Biochemist: The target is a bacterial cysteine-rich CPCC domain-containing protein: MIRRILQWLGIRKEFGWYQPEDPTPREQCPCCDYISLAERNRYLICPICFWEDEGQDLHAPDEYSGPNHMSLREGRENFLAFGACSRDMLEHVLLPEDRGDYRYIKRSLDSQCEDEKNR

The starting antibody Fv is: VH: EVQLVQSGAEVKKPGSSVKVSCKASGGSFRDSKISWVRQAPGQGLEWMGVIVVYDGVTNYAQKFQGRVTITADESTSTAYMELSSLRSEDTAVYYCARTHLGSPFWALDYWGQGTLVTVSS VL: NFMLTQPHSVSESPGKTVTISCTRSSGRVGSLVAQWYQQRPGSAPTTVIYENNKRHSGVPDRFSGSIDSSSNSASLTISGLKTEDEADYYCQSVDIDSVILVFGGGTKLTVL

Predicted complex (target, then binder):
Amino acid sequence: MIRRILQWLGIRKEFGWYQPEDPTPREQCPCCDYISLAERNRYLICPICFWEDEGQDLHAPDEYSGPNHMSLREGRENFLAFGACSRDMLEHVLLPEDRGDYRYIKRSLDSQCEDEKNR
Amino acid sequence: EVQLVQSGAEVKKPGSSVKVSCKASGGSFRDSKISWVRQAPGQGLEWMGVIVVYDGVTNYAQKFQGRVTITADESTSTAYMELSSLRSEDTAVYYCARTHLGSPFWALDYWGQGTLVTVSS
Amino acid sequence: NFMLTQPHSVSESPGKTVTISCTRSSGRVGSLVAQWYQQRPGSAPTTVIYENNKRHSGVPDRFSGSIDSSSNSASLTISGLKTEDEADYYCQSVDIDSVILVFGGGTKLTVL
Repeated sequence: MIRRILQWLGIRKEFGWYQPEDPTPREQCPCCDYISLAERNRYLICPICFWEDEGQDLHAPDEYSGPNHMSLREGRENFLAFGACSRDMLEHVLLPEDRGDYRYIKRSLDSQCEDEKNR
Repeated sequence: EVQLVQSGAEVKKPGSSVKVSCKASGGSFRDSKISWVRQAPGQGLEWMGVIVVYDGVTNYAQKFQGRVTITADESTSTAYMELSSLRSEDTAVYYCARTHLGSPFWALDYWGQGTLVTVSS
Repeated sequence: NFMLTQPHSVSESPGKTVTISCTRSSGRVGSLVAQWYQQRPGSAPTTVIYENNKRHSGVPDRFSGSIDSSSNSASLTISGLKTEDEADYYCQSVDIDSVILVFGGGTKLTVL
């Protein structure tokens, strides 16, 4: 009899389901500046620009990002130019009309440098 | 090209732990994400978690959070999965599988041969 | 999180064509990107299709993958069926919000 297997089937909702402790977006994507990530440095993918967050941020914008095949500076320029971290990702990003639930807090690479100098 | 070779089958008692190894050869182990996927008898594939070898970042499926630990040793090109507080329901074949770091959609491109873990009193 | 739903089984005669569907549950943002794995009895899975329609190395041209955005589904199509194609087939995708790999329940292909 396979009663134990059938009982185990009742828990199939657990298969493939993982959530961060709090899945609500609260962290800023380093590529597009939207508050679109639940956590930083977890290889989460930003739904706005499709940047895979391996942990880079504005203090080191020219380091190569393996999962994204570019530097953060390049990704930020691409997002501003055409709305995704790369052209290959354009078909996967949220449409602009669907971004309204996400906060946007603009940052500048020049501002980060100036803040460091003024301190 | 990439091969993943796992440690041998294990028989465990409830409440104990098991640690399965996954040795990679060919390709770049550092540029790998190593996932662990299990399959109970007669059941489908169940993802357990992943390690990004480059920086040691791990993500675990919620079902296994607190019981599973995934690690990697670059000097031996070996990933490990340890599952604690074993129950009879943990009887399964455990697979390691790789995603290349540059793959944007987390496709698994190479699989280990599997390790049968049997949990019985 | 989402679920991927596959038919439990499909069957078809040698030489014919079969399509295995994989439907993502509703309410998810972004396009579905699917991978397909083959598992023969007693063996580990092997990768057949990745990124919707790209064949893994060594996979014959008779295996193809596709996406239907309107139905939120992916399909694996196998033409010119051979008896060696008899296996379980799993679709898989990633939930970008949580970076979890989600597998479909699997489809048993019988070649009669």

How does it sit?

Structural biologist: Its heavy chain meets target Arg42, Tyr43 and Glu52, with CDR-H3 reaching Pro67, Phe50 and Met89. The light chain lies along target Leu44, Ile45 and Leu94. These structures, and every verdict on whether binding rises, falls or holds, are computed rather than measured. H: and L: mark the binder's heavy and light chains, each numbered sequentially; unprefixed residues are the target's. Each candidate is compared with the best design so far, the baseline.

Biochemist: What about proline in place of H:Thr58, with valine in place of L:Ile100?

Structural biologist: In CDR-H2, the H:Thr58 backbone hydrogen-bonds to Arg42; L:Ile100, in CDR-L3, has no consistent contact. The pair is predicted to be severely damaging, and no reliable pose emerges. Proline may distort the backbone, but neither swap is isolated.

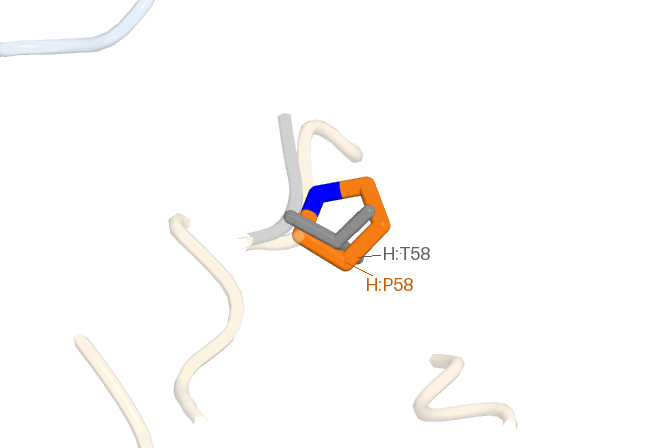
Proline (orange) in place of H:Thr58 (gray), overlaid on the baseline pose, with no target residue (blue in close-ups) near enough to draw. Here and below, any dashes link polar atoms that lie close in one sampled model; the text counts only contacts that most of the models share.

Biochemist: And tyrosine in place of H:Thr58?

Structural biologist: Starting from that same backbone bond to Arg42, this swap is predicted to be tolerated, leaving the baseline unchanged. Tyrosine rests against Gly16 and hydrogen-bonds to its backbone, perhaps offsetting two lost bonds: this position's to Arg42, and H:Asn59's to the Arg42 backbone.

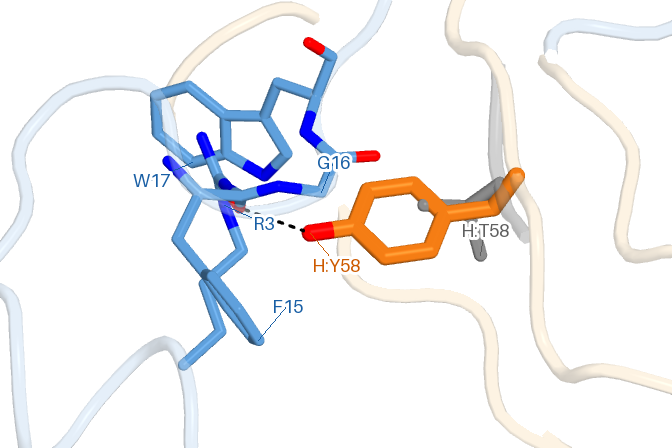
Tyrosine in place of H:Thr58, near Phe15, Gly16 and Trp17 in the candidate's pose.

Biochemist: Glutamine in place of L:Val33?

Structural biologist: This CDR-L1 valine just grazes His92. Replacing it is predicted to be damaging. The resulting pose is too uncertain for contacts to explain why.

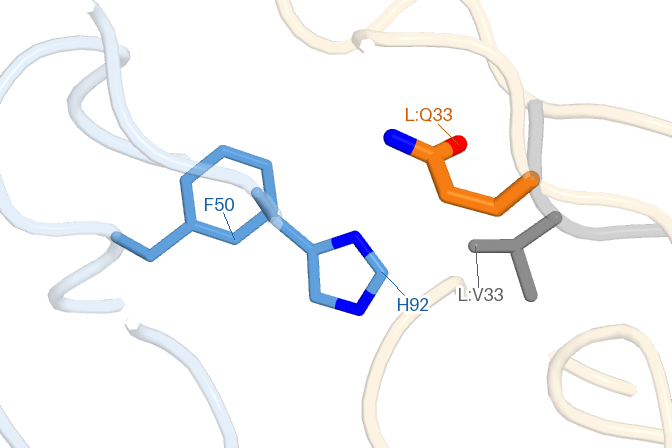
Glutamine in place of L:Val33, with Phe50 and His92.

Biochemist: How about isoleucine in place of L:Val99, plus threonine in place of L:Leu101?

Structural biologist: Within CDR-L3, L:Val99 leans on Leu44, while L:Leu101 has no regular target partner. Together the swaps are predicted to be very damaging. With no trustworthy pose, crowding at Leu44 and lost support within the antibody both remain possible.

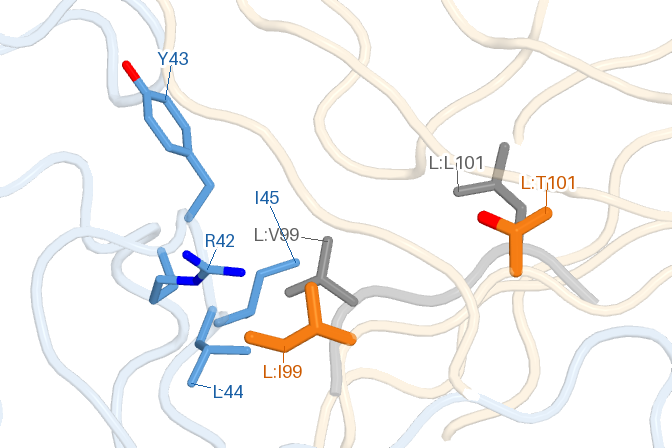
Isoleucine in place of L:Val99 and threonine in place of L:Leu101, overlaid on the baseline pose near Leu44 and Ile45.

Biochemist: Phenylalanine in place of H:Leu101?

Structural biologist: That CDR-H3 leucine sits against Pro67. Phenylalanine is predicted to be highly damaging. The binder's placement is unresolved, but a rigid ring may fit this spot less well than branched leucine.

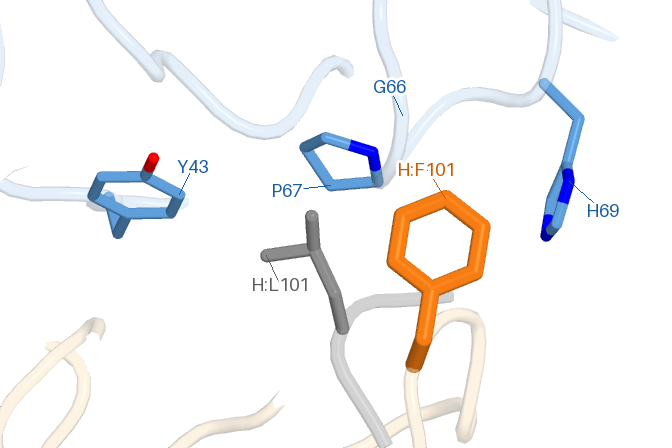
Phenylalanine in place of H:Leu101, overlaid on the baseline pose near Gly66 and Pro67.

Biochemist: What does tyrosine in place of H:Asp55 do?

Structural biologist: The aspartate, in CDR-H2, lies against Tyr43 and hydrogen-bonds to it. The swap is predicted to be severely damaging, with no dependable pose. Plausibly, a bulky ring cannot reproduce the compact carboxylate's bonding geometry.

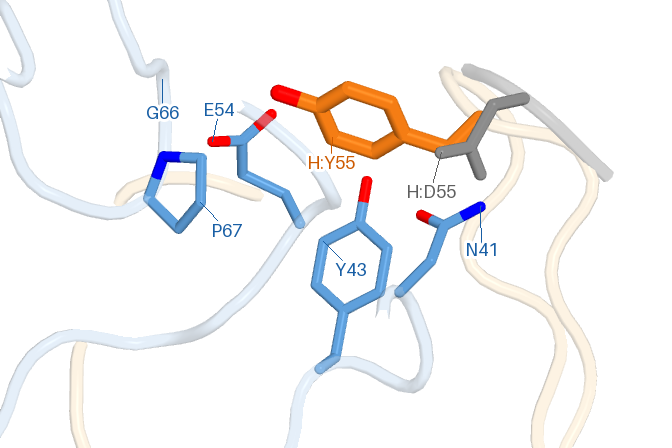
Tyrosine in place of H:Asp55, overlaid on the baseline pose near Asn41, Tyr43 and Glu54.

Biochemist: Lysine in place of L:Val29?

Structural biologist: Here CDR-L1 makes a hydrophobic contact with Leu94. Lysine is predicted to be damaging. Its contacts are uncertain, though a long, charged side chain probably suits this nonpolar patch poorly.

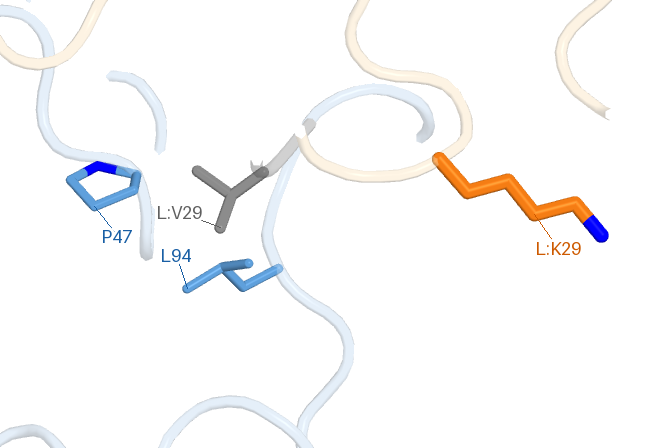
Lysine in place of L:Val29, overlaid on the baseline pose near Pro47 and Leu94.

Biochemist: And valine in place of H:Asp55?

Structural biologist: Again the aspartate touches and hydrogen-bonds to Tyr43. Valine is predicted to be strongly damaging and gives no convincing pose. Since small and large replacements both fare badly, the carboxylate itself probably matters.

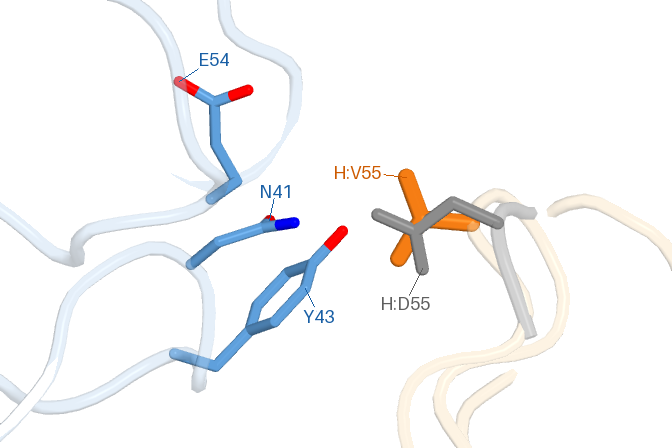
Valine in place of H:Asp55, overlaid on the baseline pose near Asn41 and Tyr43.

Biochemist: Threonine in place of L:Ser98?

Structural biologist: This CDR-L3 serine only brushes Tyr18, Pro20 and Leu44. Threonine is predicted to be advantageous and joins the baseline. It settles against Pro20, while H:Leu101 gains contact with Gly66. The added methyl likely offers the proline ring more nonpolar surface without sacrificing the hydroxyl.

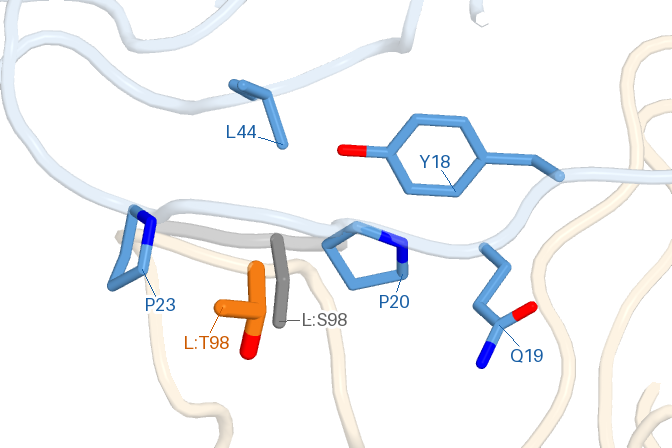
Threonine in place of L:Ser98, with Tyr18, Pro20 and Leu44.

Biochemist: What about threonine in place of H:Val57?

Structural biologist: The valine, in CDR-H2, nestles against Arg42 and Tyr43. This swap is predicted to be very damaging, and leaves the pose in doubt. The two side chains have similar shapes, so putting a hydroxyl where a methyl packs is the likely cost.

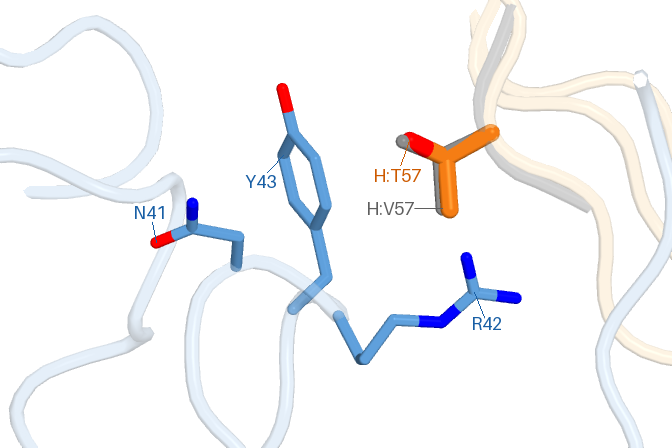
Threonine in place of H:Val57, overlaid on the baseline pose near Arg42 and Tyr43.

Biochemist: Threonine in place of L:Asp97?

Structural biologist: This CDR-L3 aspartate skims Leu44. The change is predicted to be highly advantageous, so it is carried forward. Threonine makes only glancing contact with Ala38 and Leu44, which doesn't explain so large a gain. Removing a charge beside a hydrophobic surface might help.

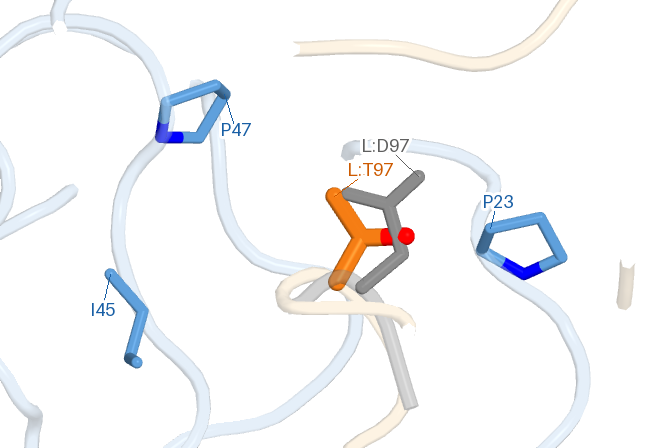
Threonine in place of L:Asp97, with Pro23, Ile45 and Pro47.

Biochemist: How does leucine in place of H:Trp106 fare?

Structural biologist: The CDR-H3 tryptophan presses against Tyr43. Leucine is predicted to be damaging. It keeps no lasting target contact, and L:Thr98 loses its packing against Pro20. It probably lacks the reach and breadth of the indole ring.

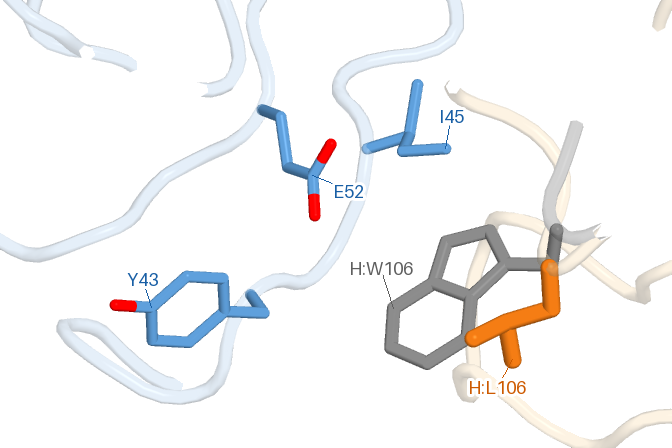
Leucine in place of H:Trp106, with Tyr43, Ile45 and Glu52.

Biochemist: Valine in place of H:Tyr54, together with leucine in place of L:Val94?

Structural biologist: Neither original residue, in CDR-H2 and CDR-L3 respectively, consistently touches the target. The combination is predicted to be advantageous, and both swaps enter the baseline. H:Val54 grazes Tyr43, and L:Leu94 brushes Ile45. Elsewhere, H:Trp106 gains packing and a hydrogen bond with Glu52, and L:Ser31 now hydrogen-bonds to His92. That suggests an indirect improvement in fit, which cannot be assigned to either swap alone.

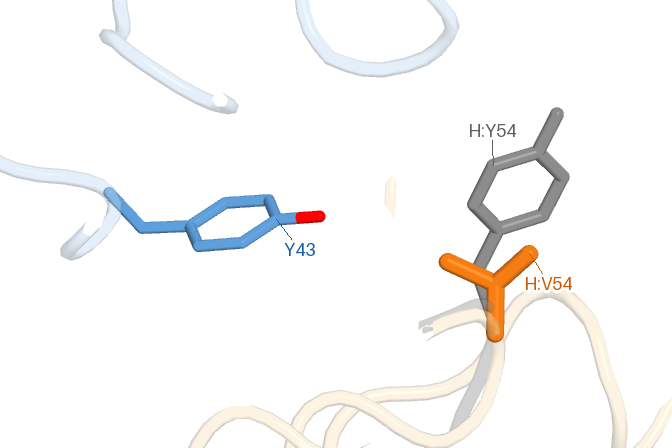
Valine in place of H:Tyr54, with Tyr43.

Biochemist: And on this baseline, phenylalanine in place of H:Leu101?

Structural biologist: Leucine now covers both Gly66 and Pro67. The swap is again predicted to be damaging, though less severely. The ring keeps Gly66 but loses Pro67, suggesting that leucine's shape matches this surface better.

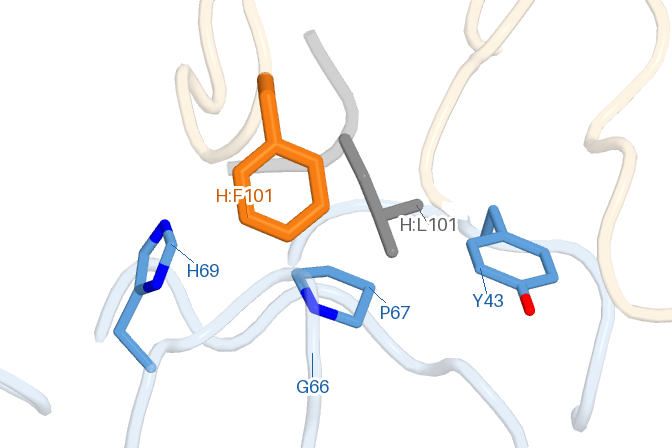
Phenylalanine in place of H:Leu101, with Gly66, Pro67 and His69.

Biochemist: Which design ranks best overall?

Structural biologist: The one carrying H:Val54, L:Leu94, L:Thr97 and L:Thr98. Together these swaps are predicted to be highly advantageous over the start, and the interface is modelled with confidence.

Its sequence is: VH: EVQLVQSGAEVKKPGSSVKVSCKASGGSFRDSKISWVRQAPGQGLEWMGVIVVVDGVTNYAQKFQGRVTITADESTSTAYMELSSLRSEDTAVYYCARTHLGSPFWALDYWGQGTLVTVSS VL: NFMLTQPHSVSESPGKTVTISCTRSSGRVGSLVAQWYQQRPGSAPTTVIYENNKRHSGVPDRFSGSIDSSSNSASLTISGLKTEDEADYYCQSLDITTVILVFGGGTKLTVL

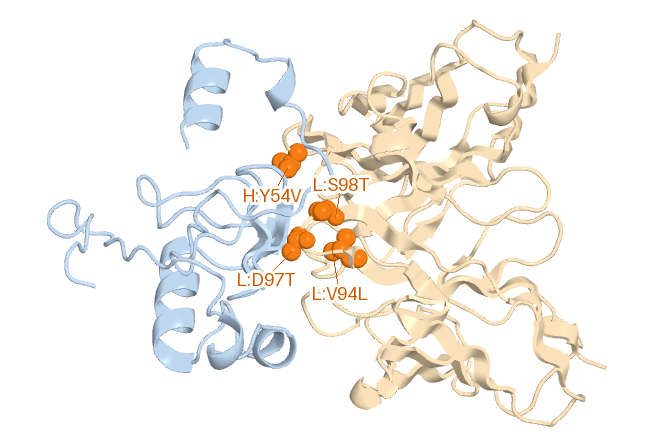
The whole final complex, with the target pale blue, the binder pale orange and side chains that differ from the start as orange spheres.

Biochemist: So what does this target want from a binder?

Structural biologist: Around Tyr43, the predictions favor a compact hydrogen-bond acceptor at H:Asp55, nonpolar packing at H:Val57, and the broad indole of H:Trp106, which also bonds to Glu52. They favor aliphatic side chains at H:Leu101, against Gly66 and Pro67, and at L:Val29, against Pro47 and Leu94.

The modelled interface also rests on H:Lys33's salt bridge to Glu52, H:Asn59's hydrogen bonds to Arg42, and hydrophobic H:Phe105 and L:Ile96 around Phe50, though no candidate varies these.

At lightly engaged positions, the predictions favor small, neutral L:Thr97 and L:Thr98, plus H:Val54 and L:Leu94 as a pair. They argue against adding polarity or charge at H:Val57, L:Val29 or L:Val33, giving up the H:Asp55 carboxylate, shrinking H:Trp106, or putting an aromatic ring in place of H:Leu101.